# Fitting a helical minibinder to a glycoside hydrolase domain

An exposed protein surface that mixes hydrophobic side chains with asparagines and serines poses a double problem. A binder must cover the nonpolar patch while offering the neighbouring polar groups hydrogen bonds good enough to replace those they make with water. Here that surface lay on the strands and loops of a glycoside hydrolase family 97 C-terminal domain-containing protein from Bacteroidota.

Target sequence: MLYTKSKGNTYKTYKRHNRTNDGGTTRKTSDIFQLATAVLYQTPVQMFGIAPNNLTDVPAFEIDFMKHVPTTWNETVFIDGYPGKYCVLARRHKDQWYVVGVNAQKEAIKLNVNLPMWAGKDVKLYSDNKKSEPQFSKIKIRNSGSVNLTIQPNGGVIVTQ

Starting 63-residue minibinder: GKSEYELIGDRLIEKYKGSRSPSEFRILAFNRANKEAIALGATEEEIDLAMNRIRAAFEEKKQ

Computed backbone of the complex, before any changes:
Amino acid sequence: MLYTKSKGNTYKTYKRHNRTNDGGTTRKTSDIFQLATAVLYQTPVQMFGIAPNNLTDVPAFEIDFMKHVPTTWNETVFIDGYPGKYCVLARRHKDQWYVVGVNAQKEAIKLNVNLPMWAGKDVKLYSDNKKSEPQFSKIKIRNSGSVNLTIQPNGGVIVTQ
Amino acid sequence: GKSEYELIGDRLIEKYKGSRSPSEFRILAFNRANKEAIALGATEEEIDLAMNRIRAAFEEKKQ
Repeated sequence: MLYTKSKGNTYKTYKRHNRTNDGGTTRKTSDIFQLATAVLYQTPVQMFGIAPNNLTDVPAFEIDFMKHVPTTWNETVFIDGYPGKYCVLARRHKDQWYVVGVNAQKEAIKLNVNLPMWAGKDVKLYSDNKKSEPQFSKIKIRNSGSVNLTIQPNGGVIVTQ
Repeated sequence: GKSEYELIGDRLIEKYKGSRSPSEFRILAFNRANKEAIALGATEEEIDLAMNRIRAAFEEKKQ
């Protein structure tokens, strides 16, 4: 489902590698924001903003996510959001849930949401650190189902099983 | 009497019961209750009171 920007040799000329080079990046959104859009969009074609020659710089957990993320969904549930600012929703493919959030604001947003399908269970968390670098961890959802999520500016979050 | 947080759970059960899928309804009800409890300054334990009411209602309906 990956594809590059529309120009034939664009991935080498539009310097998307700069997102990983520590300060010259012009890319607006983080890797996790981009991966979250694979769940947010209802198009049969997923668009990832990771250029093909960046694959050697992409953490293995991002590649694993892209290989397994479904392209069709049985249910969609809006959890929280405000147009133009941020959005959090859940989607289900068969018995697999994906919860994603994106933040288009200039400041980080901290949210407390409830993921009752995972109350008391361990889940995978994809997030950005404060430097917009992608992170992967396993967290335990509280028995109440409540979980705190931080979404960095122009960043994303993904919670899945 | 019921706590303020248990009443939130009851109200949301009434609001969201219906023809929606059980999993969609569950997520909506739990998140509305969670947001209302947080707006009232709830502790994690108080949030659990609201969630317990919703959870109990779903368990009873499975009968």

All structures and outcomes here are a model's predictions, plausible but unverified by measurement. Each mutant was made from, and compared with, the best design so far, called the reference.

## 1. p.Ser21Arg and p.Asn31Ser

The binder's loop residue Ser21 hydrogen-bonded to target Glu75, while Asn31, on helix 2, lay against target Asn114 and bonded to its backbone. Together, the swaps compromised predicted affinity and were dropped. Arg21 only grazed Glu75, and Ser31 kept the backbone bond without the packing. Either loss could have been responsible.

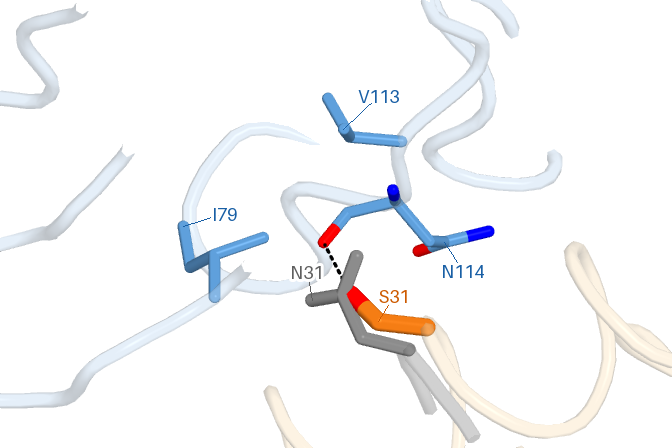
The p.Asn31Ser swap beside target Ile79, Val113 and Asn114, with the old side chain gray, the new one orange and target residues blue. Here and below, any dashes link polar atoms that lie close in one sampled model; the text follows the consensus of the predictions, so the two can differ.

## 2. p.Asn34Val and p.Glu44Tyr

Binder Asn34, on helix 2, hydrogen-bonded to target Asn112 and touched Asn114; Glu44, on helix 3, formed a salt bridge with target Arg142. According to the model, this pair greatly diminished binding. No reliable pose emerged, but valine's side chain cannot hydrogen-bond and tyrosine is uncharged, so both interactions were probably forfeited.

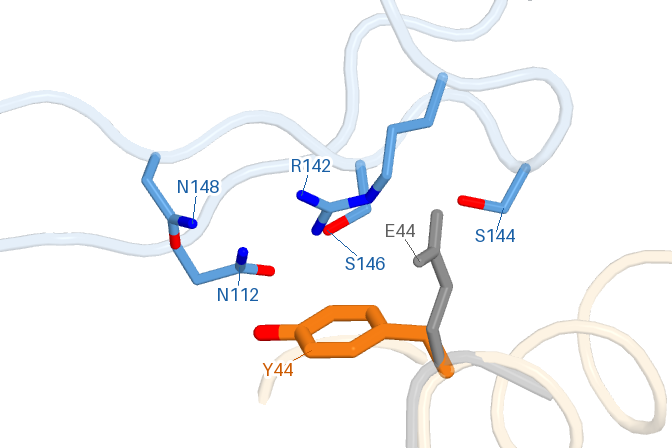
The p.Glu44Tyr swap, overlaid on the earlier pose, with target Asn112, Arg142, Ser144, Ser146 and Asn148.

## 3. p.Leu28Pro and p.Glu46Gln

Binder Leu28, on helix 2, rested on target Val77, whereas Glu46, on helix 3, had no persistent target contact. The mutant won on predicted affinity and became the reference.

Pro28 still met Val77, and Gln46 remained unengaged. Binder Asn52 gained packing and a backbone hydrogen bond at target Ser144, while the binder lost Ser21's bond to Glu75, Glu24's contact with Val77 and Glu44's salt bridge. Proline may have reseated the helix, though the contacts did not clearly explain the gain.

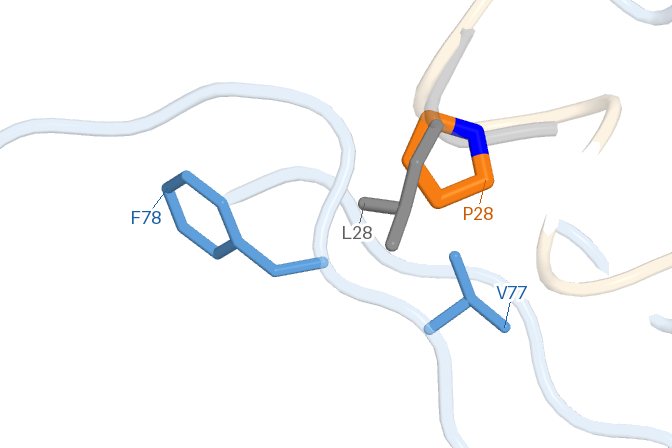
The p.Leu28Pro swap beside target Val77 and Phe78.

## 4. p.Asn31Glu

Binder Asn31 still hydrogen-bonded to the backbone of target Asn114. Relative to the reference, this swap made the modelled interaction much weaker. The mutant could not be placed with confidence. Glutamate is longer, charged and unable to donate a hydrogen bond, which probably suited this close approach to a strand poorly.

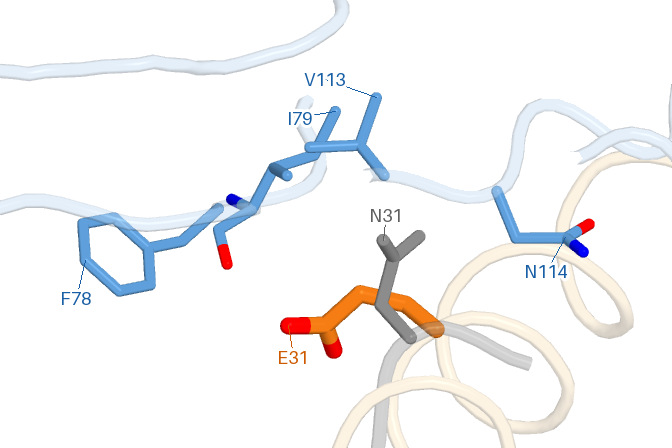
The p.Asn31Glu swap with target Phe78, Ile79, Val113 and Asn114.

## 5. p.Ile38Asn and p.Asp48Gln

Binder Ile38, on helix 2, leaned on target Asn112. Asp48, on helix 3, paired with target Arg142 and hydrogen-bonded to Ser144. With both swaps in place, predicted binding rose sharply, and both were carried forward.

Asn38 now hydrogen-bonded to Asn112, and Gln48 lay against target Asn143 and Ser144. Binder Asn34 gained a hydrogen bond and packing with target Asn114, and binder Glu44 took over from Asn52 at the Ser144 backbone. Neutral amides seemed to suit this polar patch, although neither swap could be credited separately.

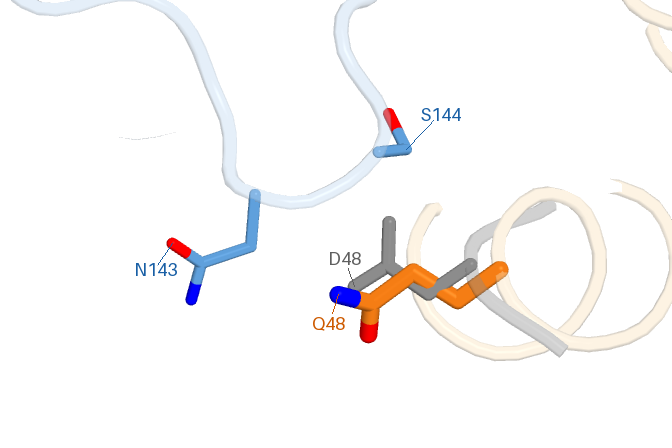
The p.Asp48Gln swap by target Asn143 and Ser144, with the old binder overlaid on the new pose.

## 6. p.Ser21Tyr and p.Asn31Tyr

In this reference, binder Ser21 only brushed target Glu75, while Asn31 kept its hold on target Asn114. Introducing the tyrosines severely compromised computed affinity. No dependable pose was found; a bulky ring at position 31 may have crowded the target strand.

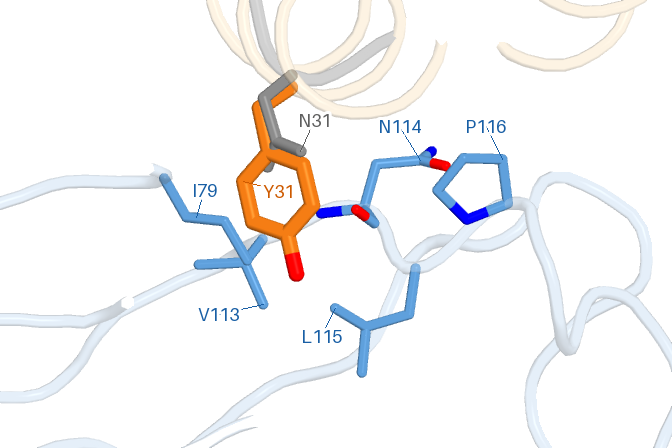
The p.Asn31Tyr swap, overlaid on the earlier pose, with target Ile79, Val113, Asn114, Leu115 and Pro116.

## 7. p.Glu60Lys

Binder Glu60, on helix 3, made no lasting contact with the target. By the model's account, reversing its charge likely enhanced binding, and this mutant became the reference. Lys60 was equally unengaged, and binder Ile27 lost touch with target Met117. These contacts did not explain the improvement.

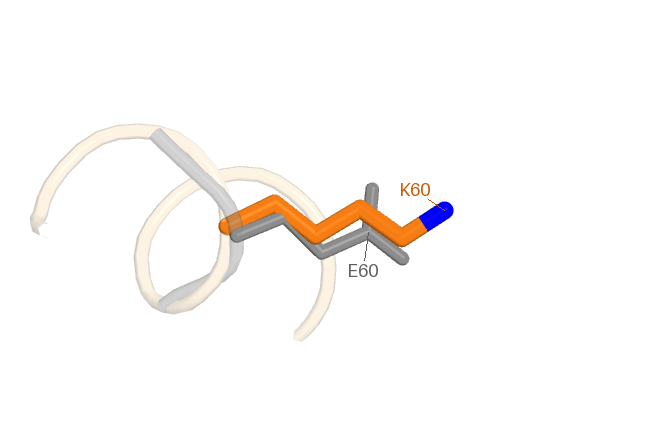
The p.Glu60Lys swap, with no target residue near enough to draw.

## 8. p.Gln48Glu

Binder Gln48 sat against the target's loop residues Asn143 and Ser144. Against the reference, the mutant lost heavily on predicted affinity.

Glu48 met the same residues. Elsewhere, binder Ile27 and Met51 gained contacts, while Ser21, Ser23 and Arg26 lost theirs with target Glu75, Trp97 and Met117, respectively. Since glutamate and glutamine are similar in shape, the likely cost was partly shielding a charge from water without a salt bridge in return.

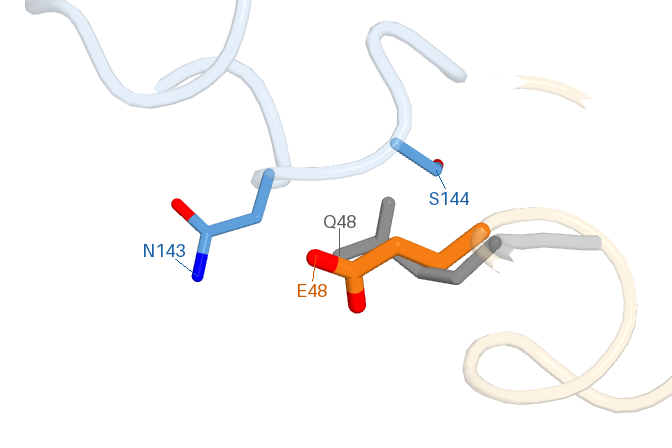
The p.Gln48Glu swap beside target Asn143 and Ser144.

## 9. p.Arg26Met and p.Asn31Ser

Binder Arg26, on helix 2, covered target Pro116 and Met117, and Asn31 engaged target Asn114. The swaps made the predicted interaction far weaker than the reference's, leaving no trustworthy pose. Serine may again have been too small to pack at position 31, though methionine's share was unknown.

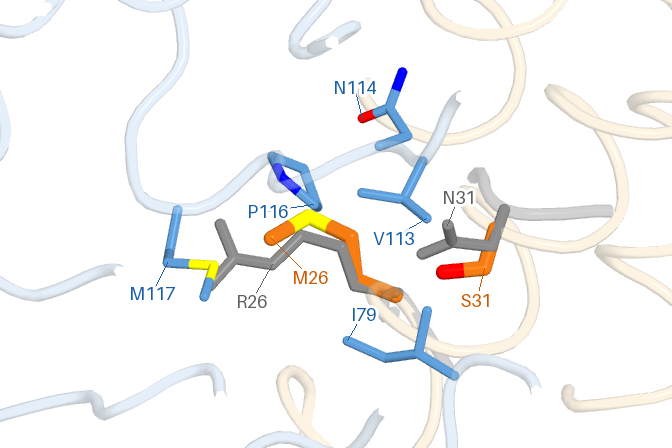
The p.Asn31Ser and p.Arg26Met swaps with target Ile79, Val113, Asn114, Pro116 and Met117.

## 10. p.Arg26Leu and p.Phe30Gly

Binder Arg26 touched target Pro116 and Met117, while Phe30, a helical turn along, lay over target Asn114 and Pro116. With these swaps, computed binding stayed about level, and the reference was kept.

Leu26 retained Pro116, but Gly30 scarcely reached Asn114. Binder Ile27 picked up target Met117 and binder Met51 met Asn114, while binder Glu24 approached the like-charged target Glu75. The new packing may have offset the missing ring.

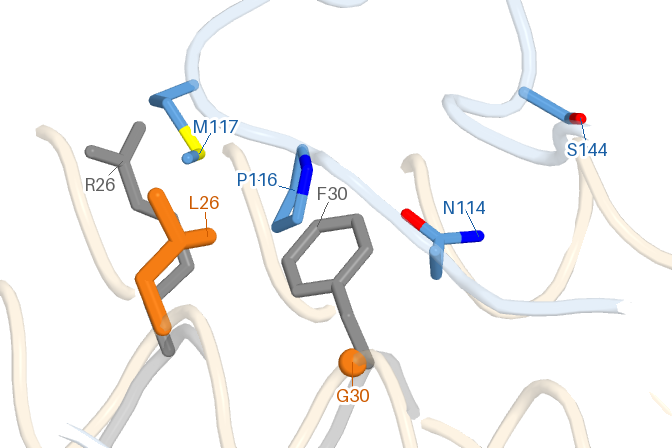
The p.Arg26Leu and p.Phe30Gly swaps with target Asn114, Pro116, Met117 and Ser144.

## 11. p.Asn31Val and p.Asn34Val

Binder Asn31 bonded to the target's Asn114 backbone, and Asn34 to target Asn112, Asn114 and Ser146. Substituting valines gave a badly compromised predicted affinity. The binder adopted a different pose, with Val31 against target Met66 and Val69, and Val34 against target Met66 and Lys67. The amides' hydrogen bonds had probably helped specify where the helix sat.

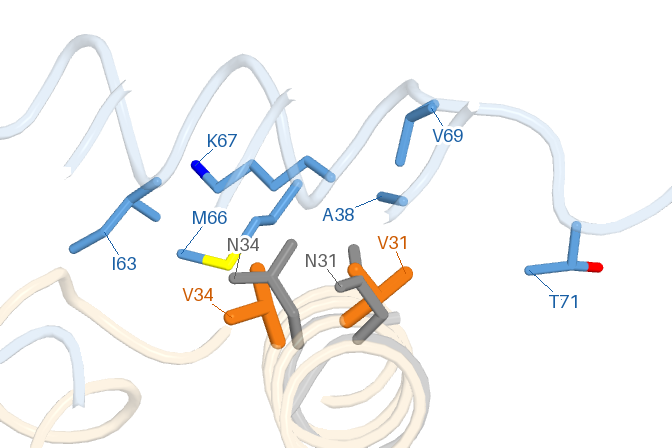
The p.Asn34Val and p.Asn31Val swaps, with the old binder overlaid on the new pose, near target Ala38, Ile63, Met66, Lys67, Val69 and Thr71.

## 12. p.Ser23Thr

Binder Ser23, on helix 2, hydrogen-bonded to target Glu75 and touched Trp97. The model indicated that threonine likely diminished binding. Thr23 contacted target Arg92 and Trp97 but lost the Glu75 bond, perhaps because accommodating the extra methyl turned its hydroxyl away.

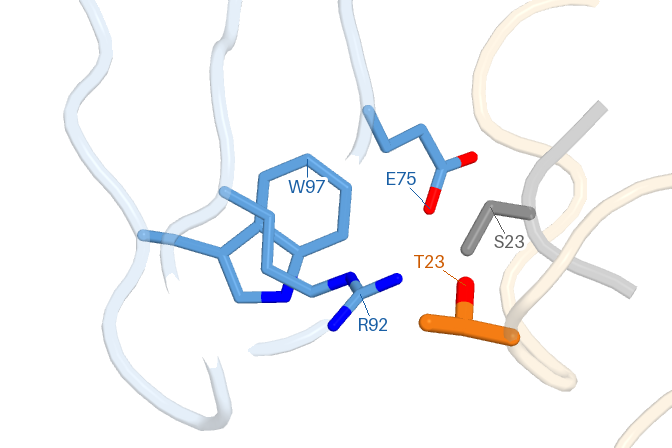
The p.Ser23Thr swap by target Glu75, Arg92 and Trp97, with the old binder overlaid on the new pose.

## 13. p.Ile47Lys and p.Lys61Leu

On binder helix 3, Ile47 rested against target Ser144, while Lys61 had no stable target partner. This mutant lost to the reference on modelled affinity. Lys47 hydrogen-bonded to target Asn112 and Ser146, Leu61 stayed unengaged, and binder Arg26 left target Pro116. The new bonds may not have repaid the cost of desolvating lysine, though Leu61 could also have contributed.

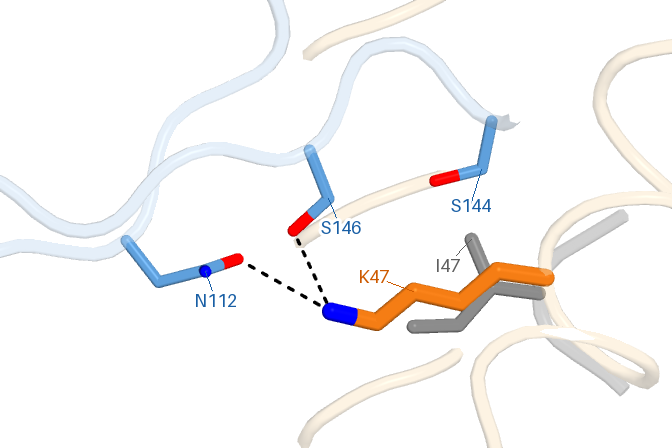
The p.Ile47Lys swap with target Asn112, Ser144 and Ser146.

## 14. p.Phe30Pro and p.Glu44Arg

Binder Phe30 covered target Asn114 and Pro116; Glu44 touched target Arg142 and hydrogen-bonded to Ser144. The pair made the computed interaction much weaker, and the pose was uncertain. Proline might have distorted helix 2 at this position, and the new arginine might have repelled Arg142.

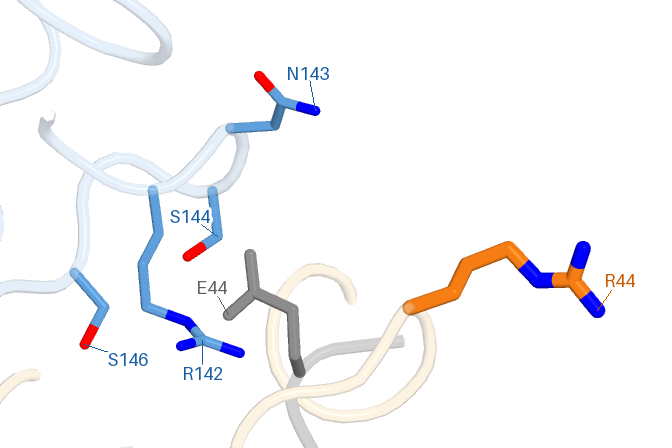
The p.Glu44Arg swap, overlaid on the earlier pose, with target Arg142, Asn143, Ser144 and Ser146.

## 15. p.Asn38Gln

Binder Asn38 hydrogen-bonded to target Asn112. With the longer amide in place, predicted binding fell steeply. Yet Gln38 kept that bond, packed against Asn112 and bonded to target Ser146, while binder Ile27 replaced Arg26 at target Met117. The contacts did not account for the fall, though the extra methylene may have introduced strain.

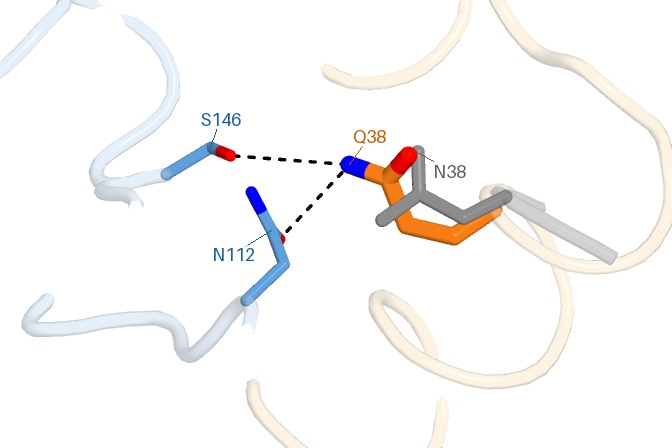
The p.Asn38Gln swap beside target Asn112 and Ser146.

## 16. p.Arg26Leu and p.Met51His

Binder Arg26 lay on target Pro116 and Met117, and Met51, on helix 3, on target Ser144. Introduced together, the swaps greatly compromised expected affinity.

Leu26 hardly reached Pro116, and His51 settled against target Asn114. Despite some new packing elsewhere, binder Asn34 lost its hold on Asn114, and Asn38 its bond to target Asn112. Because Leu26 had been tolerated in mutant 10, histidine disturbing the amide network was the likelier cause, although it was never tested alone.

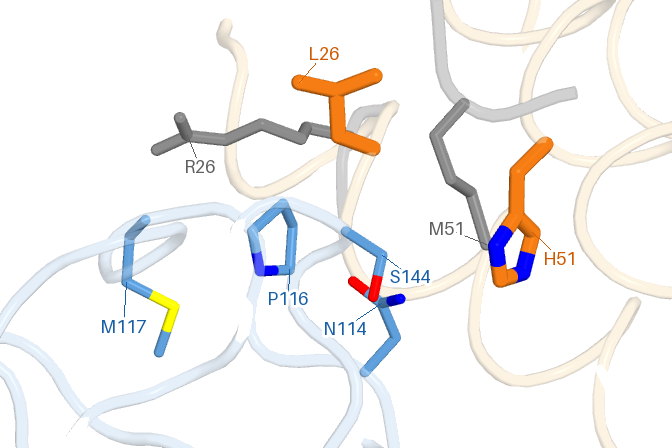
The p.Arg26Leu and p.Met51His swaps with target Asn114, Pro116, Met117 and Ser144.

## The best design and what the target wanted

Mutant 7 ranked best overall, with predicted binding far better than the start's. It carried p.Leu28Pro, p.Ile38Asn, p.Glu46Gln, p.Asp48Gln and p.Glu60Lys, and its interface was modelled with confidence.

Final sequence: GKSEYELIGDRLIEKYKGSRSPSEFRIPAFNRANKEANALGATEEQIQLAMNRIRAAFEKKKQ

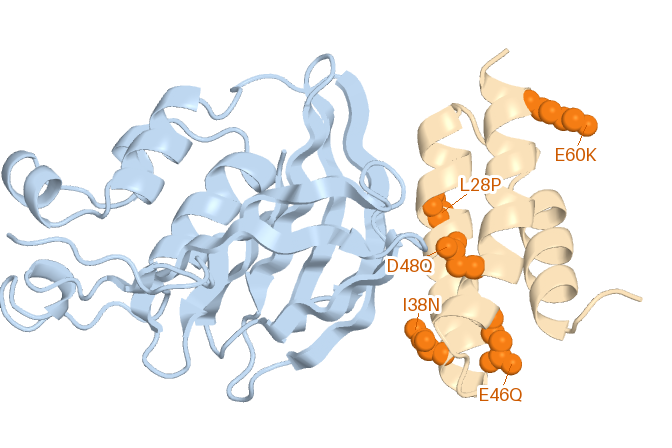
The final complex, with the target pale blue, the binder pale orange and side chains differing from the start as orange spheres.

The predictions favored asparagines at binder positions 31, 34 and 38, on successive turns of helix 2, hydrogen-bonding along the target strand bearing Asn112 and Asn114. Nearby, binder Ile27 covered target Val77, Ile79, Trp97 and Pro116, assisted by Pro28, although Ile27 was never varied. Serine was preferred to threonine at binder position 23, facing target Glu75, whereas binder Arg26 and Phe30 tolerated one joint replacement.

On helix 3, the model favored neutral Gln48 against the target's Asn143–Ser144 loop, flanked by binder Glu44, Ile47 and Met51, each tested only in paired swaps. It disfavored glutamate at binder positions 31 and 48, a longer amide at 38, and combinations that removed or disturbed the asparagines' hydrogen bonds.